# Nanobody substitutions against a phage gp6-like head-tail connector protein

The starting design was a 126-residue nanobody (VHH) with no confidently predicted placement on its target, a phage gp6-like head-tail connector protein. Every structure and outcome here was computed, not measured.

Target sequence: MLLTLDEIKMQCRLENDFTDEDRLLELLALAAEAKATTYLNRNLYKTNDEIPELDEDGMVITEDIRLGLLMLVSHWYENRSSVSELEKSATPMAFEFLLQPRRLPVSGF

Starting nanobody: QVQLVESGGGPVEAGGSLRLSCAASGRGLRAFLFAWFRQAPGKEREFLSVLALGSGWTSIADSVKGRFTMSRDPAKITVYLQMNGLKPEDTAVYYCAAAGGWNVFGFGRPENYDDWGQGTQVTVSS

The predicted pose of the binder on its target:
Amino acid sequence: MLLTLDEIKMQCRLENDFTDEDRLLELLALAAEAKATTYLNRNLYKTNDEIPELDEDGMVITEDIRLGLLMLVSHWYENRSSVSELEKSATPMAFEFLLQPRRLPVSGF
Amino acid sequence: QVQLVESGGGPVEAGGSLRLSCAASGRGLRAFLFAWFRQAPGKEREFLSVLALGSGWTSIADSVKGRFTMSRDPAKITVYLQMNGLKPEDTAVYYCAAAGGWNVFGFGRPENYDDWGQGTQVTVSS
Repeated sequence: MLLTLDEIKMQCRLENDFTDEDRLLELLALAAEAKATTYLNRNLYKTNDEIPELDEDGMVITEDIRLGLLMLVSHWYENRSSVSELEKSATPMAFEFLLQPRRLPVSGF
Repeated sequence: QVQLVESGGGPVEAGGSLRLSCAASGRGLRAFLFAWFRQAPGKEREFLSVLALGSGWTSIADSVKGRFTMSRDPAKITVYLQMNGLKPEDTAVYYCAAAGGWNVFGFGRPENYDDWGQGTQVTVSS
């Protein structure tokens, strides 16, 4: 995961030794990574060495993107009782605001 | 579209090991998830494992947990399936699949993957 469980738990106001929802938190973090990849039109990596040569638009995750992912995960976590709403939910404006400066346009536009 | 090419299949004796490879290529790579599936004769495609490309996060099906491991090459868009302790019931065509979208609750479903390799045959003899 690009995020750590410790960061996620801090953002969600959970104790580090509370492990009952670790699988849910991991799935939310994975979903946040997918949303960010789609929004940015580029893949995110932990380190430069992990960027494949063929992925010309790939980038290392930055602290502003990390914050955006954490906000998205906590948003979904706080609203988790409406799972069908999660599948249809709009991305928070704060997430888009943080990521927008690094967004690449759709090819050719 | 991502092109996927599997390799490393073939005959193997029971208790043996194989390492399958899936090389991804294509312009404008948008693969977020990579998965391994298999299909035995007369059966539906079975989910084996998934890997998120960027983070390296993996999940593996309970039926093969402890025997199969999924990994990736950090520098290349190549994913691997390490298969140990092979049994005759592991005989199947093994497929690599890729998805570029949101699949958090459906990564075990073949219909959620956009691109598929042609498959590589694994045959485990007793």

Numbering is sequential along each chain. Each candidate was made from, and compared with, the best design so far, called the template.

## F32->S and F105->S

Binder F32 in CDR1 and F105 in CDR3, neither with assignable contacts, both became serine. The candidate was inferior by the score. It also lacked a reliable pose, so contacts could not explain the result.

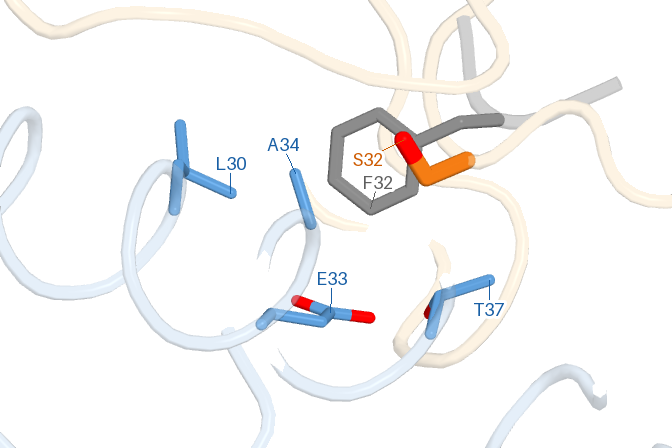
F32->S near target L30, E33, A34 and T37, with the old side chain gray, the new one orange and target residues blue. Throughout, dashed lines are the polar contacts of just the one model drawn; the text counts only contacts that most of the models share.

## L53->W and G108->D

These substitutions, in CDR2 and CDR3, changed residues with no established partners. Predicted affinity was far higher, and the candidate became the template. A defined pose emerged, with binder W53 packed against and hydrogen-bonded to target Y45, while D108 made no lasting contact. Tryptophan's broad ring and NH donor plausibly suited the tyrosine, although neither change was tested alone.

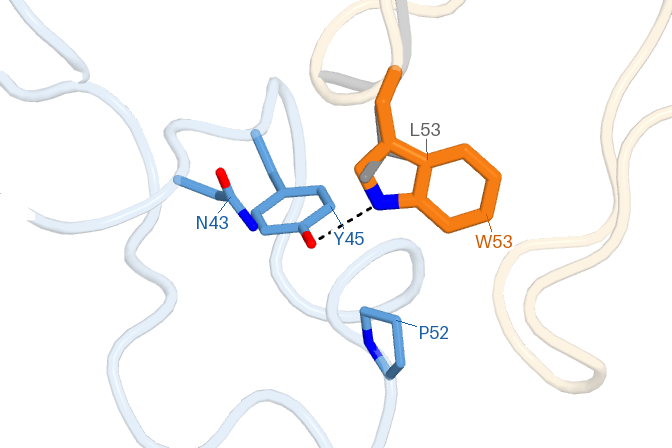
L53->W beside target N43, Y45 and P52.

## R30->S, W53->F and F105->M

Binder R30 in CDR1 had packed against and hydrogen-bonded to target N41, W53 had held target Y45, and F105 had rested on target L27, L28 and A31. The substitutions were predicted to be severely damaging. The pose became uncertain, perhaps because hydrogen-bond donors and an aromatic anchor disappeared together.

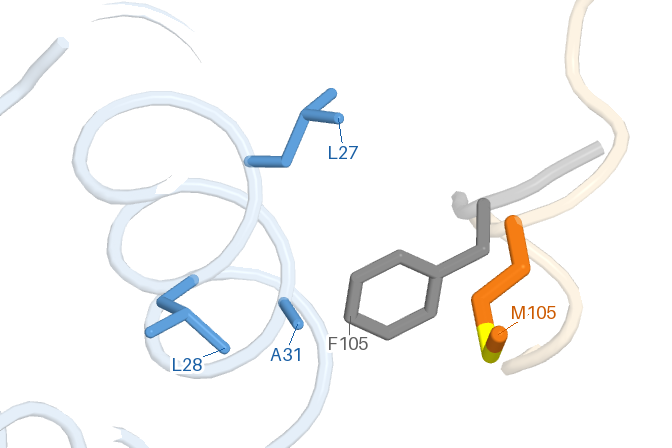
F105->M overlaid on the template's pose, with target L27, L28 and A31.

## W53->I and G101->D

Binder W53 had engaged target Y45, while G101 in CDR3 had grazed target A34. This pair was predicted to impair binding greatly, and no dependable pose remained. Isoleucine lacks tryptophan's ring and donor, and aspartate may have put charge against a nonpolar spot.

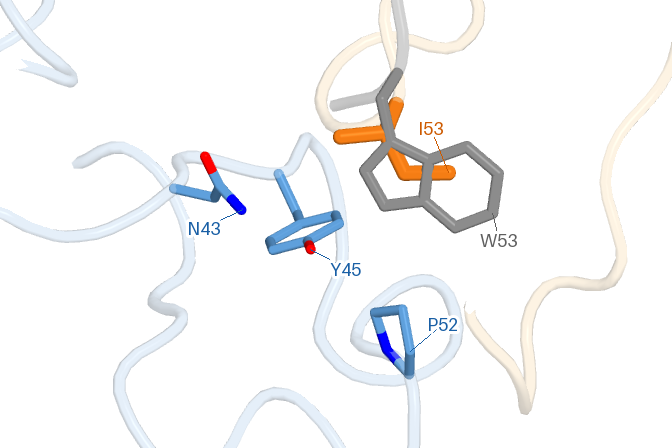
W53->I beside target N43, Y45 and P52.

## A52->G and F105->L

Binder A52 in CDR2 had brushed target L30, and F105 had covered target L27, L28 and A31. The candidate was far inferior by the score and could not be placed confidently. Leucine may have covered this hydrophobic helix face less well than a ring, or glycine may have loosened CDR2.

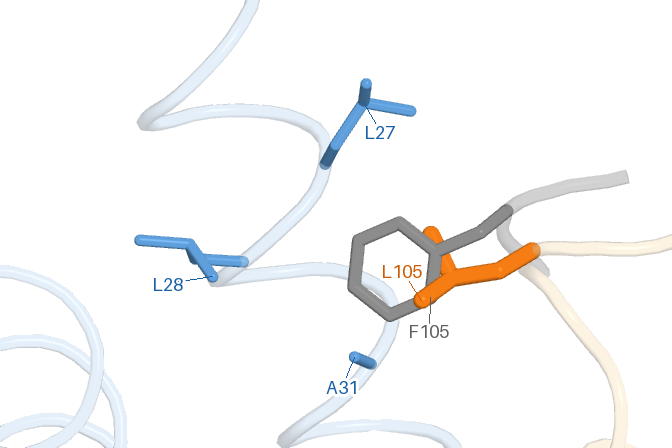
F105->L facing target L27, L28 and A31.

## F32->I and S59->W

Binder F32 had lain against target L30, E33 and A34, and S59 in CDR2 had hydrogen-bonded to target R23. The changes were predicted to destabilize the complex strongly. With no reliable pose, poorer packing by branched isoleucine and crowding by tryptophan were both possible causes.

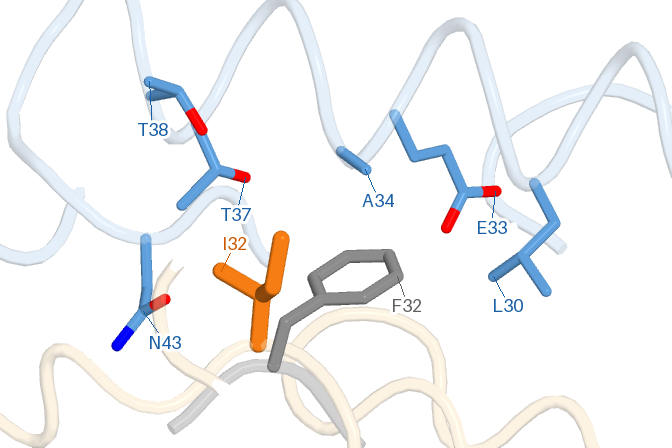
F32->I near target L30, E33, A34 and T37.

## L29->N and L33->W

In CDR1, the backbone of binder L29 had hydrogen-bonded to target N43, while L33 had no regular partner. The pair was predicted to be tolerated, scoring about the same, and the template was kept. Binder N29 grazed target N43 and L54, W33 grazed target L30, and binder S59 lost its bond to target R23. The contacts did not explain why these losses cost so little.

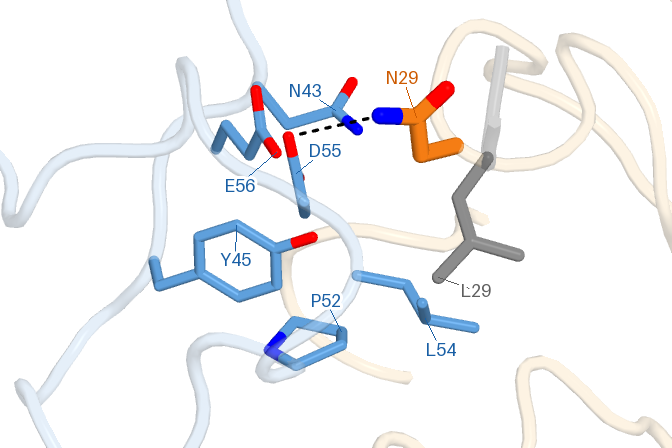
L29->N near target N43, Y45, P52 and L54.

## G28->K and A99->G

Neither binder G28 in CDR1 nor A99 in CDR3 had consistently touched the target. The substitutions were predicted to improve binding, and both were carried forward. Binder K28 formed a salt bridge with D57 in a target loop, while G99 stayed out of contact. The charge pair was the likelier contributor, though an effect of glycine on CDR3 could not be excluded.

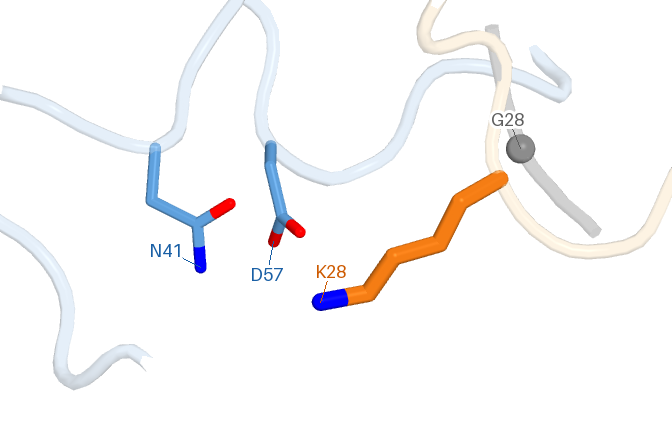
G28->K with target N41 and D57.

## L29->Y, W57->M and S59->Q

Binder L29 had bonded to target N43 through its backbone, W57 in CDR2 had packed against target M1 and L30, and S59 had bonded to target R23. Predicted affinity was lower.

The pose shifted. Binder Y29 only skimmed target N43 and D55, M57 lay against target M1, E26, A29 and L30, and Q59 rested on target L27. Binder F32 slid from target L30 and E33 toward T37 and T38, and binder S55 lost its bond to the target M1 backbone. The new packing apparently did not repay the lost hydrogen bonds.

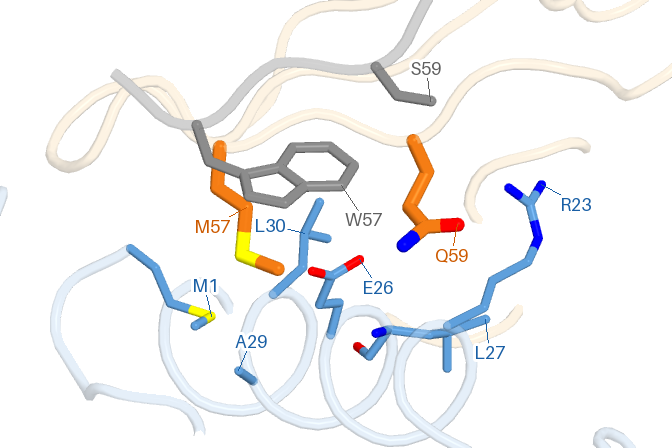
W57->M and S59->Q near target M1, R23, E26, L27 and L30.

## S59->A and G101->R

Binder S59 had hydrogen-bonded to target R23, and G101 had lightly touched target A34. The pair was predicted to impair binding. Binder A59 merely brushed target R23, and R101 grazed target A34, T37 and T38. Losing the hydroxyl probably mattered, and arginine found no acidic partner in return.

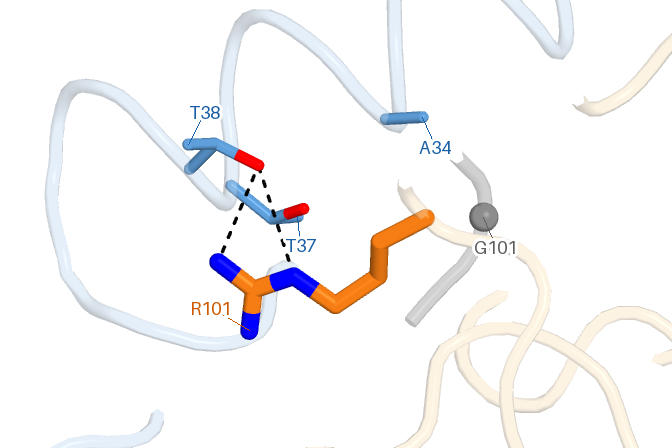
G101->R near target A34, T37 and T38.

## L33->F, W102->N and F107->Y

Binder L33 and the CDR3 residue W102 had no persistent contacts, while F107, also in CDR3, had packed against target L27. The combination was predicted to be advantageous and became the template. Binder Y107 kept that packing and added a hydrogen bond to target R23. Its hydroxyl offered the simplest explanation, but F33 and N102, still out of contact, may have helped indirectly.

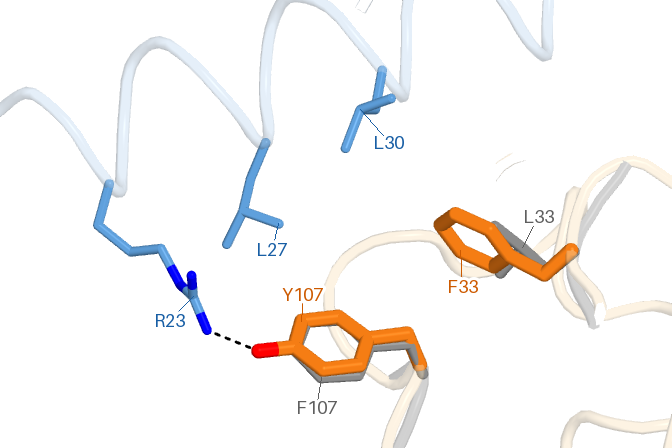
F107->Y and L33->F with target R23, L27 and L30.

## R30->K and Y107->P

Binder R30 had bonded to target N41, and Y107 had engaged target R23 and L27. Predicted affinity was much lower. Binder K30 preserved the bond, but P107 lost steady contact. Binder F32, S59 and F105 also lost touch with target L30, R23 and L24, respectively. Proline seemed the likelier cause, since it removed the phenol ring and could have distorted CDR3.

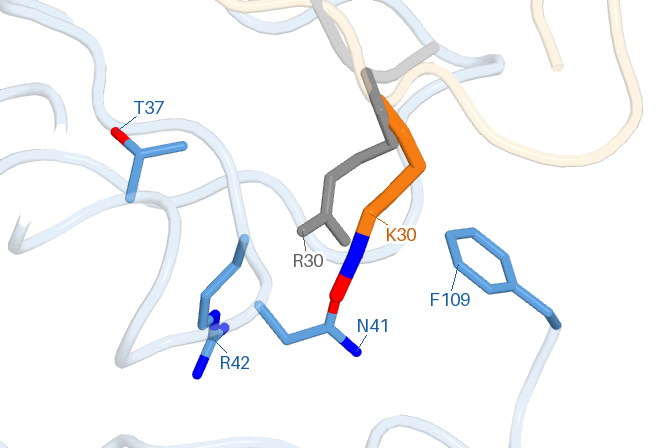
R30->K near target T37, N41 and R42.

## F32->Y and S59->G

Binder F32 had packed against target L30, E33 and A34, and S59 had bonded to target R23. The candidate was inferior by the score. Binder Y32 retained the packing and added hydrogen bonds to target E33 and the L30 backbone, but G59 lost contact, and binder F105 traded target L24 for V83. Removing the serine may have outweighed the new bonds, leaving tyrosine's own effect unresolved.

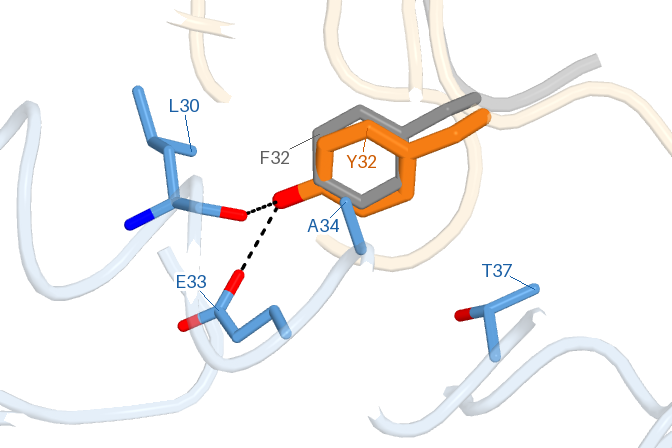
F32->Y against target L30, E33, A34 and T37.

## F32->N and Y107->F

Binder F32 had covered target L30, E33 and A34, while Y107 had held target R23 and L27. These substitutions were predicted to destabilize the complex greatly. Binder N32 touched target A34 and hydrogen-bonded to target T37, and F107 only skimmed its former partners. Binder S59 lost its bond to target R23, and binder F105 moved from target L24 and L28 toward V83 and E87. Losing a ring and a hydroxyl together likely loosened the grip on the helix.

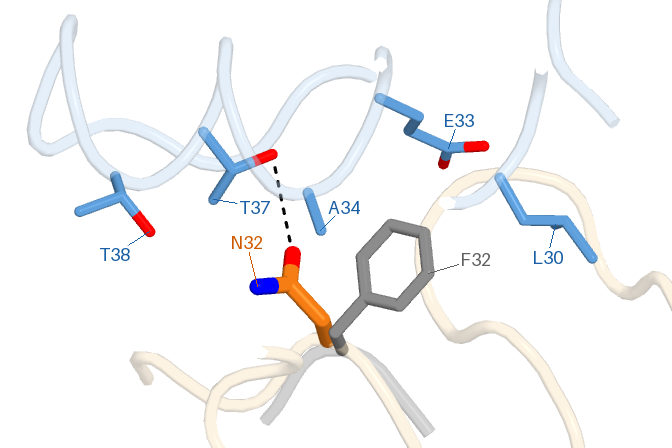
F32->N near target L30, E33, A34 and T37.

## R30->Y and W57->L

Binder R30 had hydrogen-bonded to target N41, and W57 had spanned target M1 and L30. The pair was predicted to be highly damaging, leaving the pose unresolved. Tyrosine may not have reproduced the bond made by the flexible arginine or lysine, and leucine offered less packing surface than tryptophan.

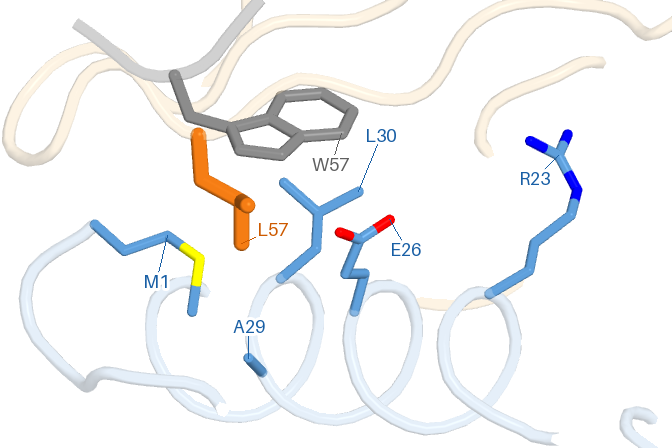
W57->L near target M1, E26, A29 and L30.

## L29->H and S55->E

The backbone of binder L29 had bonded to target N43. Binder S55 in CDR2 had nestled against target M1 and L2, hydrogen-bonding to the M1 backbone. Predicted affinity fell sharply, and no confident placement was found. Since position 29 had accepted asparagine, the larger, charged glutamate was the stronger suspect, though histidine was not cleared.

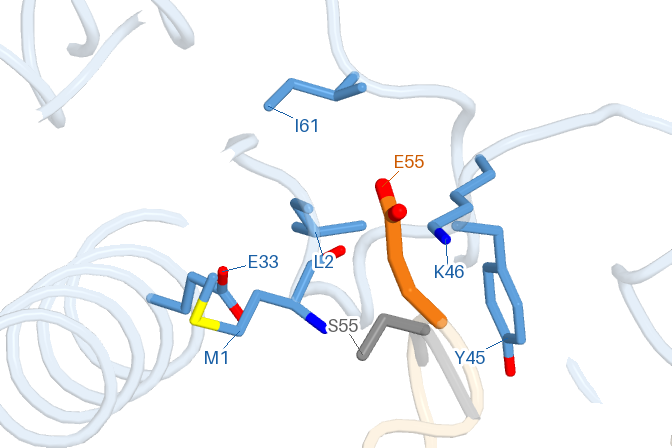
S55->E overlaid on the template's pose, near target M1, L2, E33 and K46.

## The best design and what the target favors

The best design carried G28->K, L33->F, L53->W, A99->G, W102->N, F107->Y and G108->D. It was far superior to the start by the score, with a confidently predicted interface.

Final nanobody: QVQLVESGGGPVEAGGSLRLSCAASGRKLRAFFFAWFRQAPGKEREFLSVLAWGSGWTSIADSVKGRFTMSRDPAKITVYLQMNGLKPEDTAVYYCAAGGGNNVFGYDRPENYDDWGQGTQVTVSS

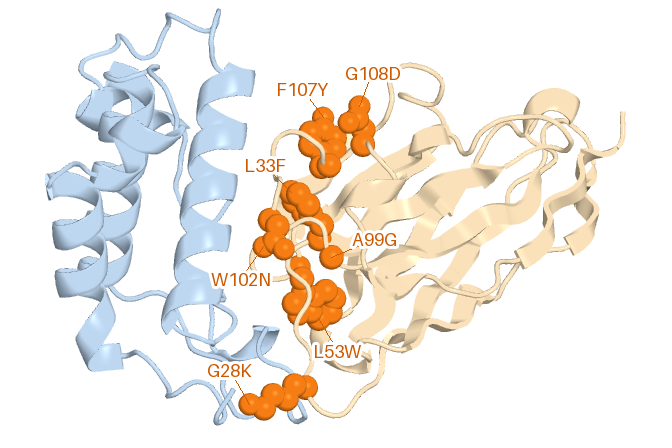
The final complex, with the target pale blue, the binder pale orange and side chains differing from the start as orange spheres.

The predictions favored aromatic and nonpolar cover along the target's helical surface from L24 to A34, supplied by binder F32, W57, V104, F105 and Y107. Hydroxyls on binder S59 and Y107 bonded to target R23 at its edge, and the small binder S55 fitted against the target's N-terminus.

At the target's loops, the predictions favored tryptophan at binder position 53 for Y45, lysine at 28 for D57, and a long donor side chain at 30 for N41, with the backbone of binder L29 bonding to target N43. The framework also took part, though it was never varied: binder R72 and P74 met target E50, and binder I77 packed against target P52 and L54.

Because substitutions always came in groups, these preferences remained inferences. On balance, the predictions argued against removing the interface rings, replacing binder S55 or S59, adding charge at binder position 101, or placing proline at 107.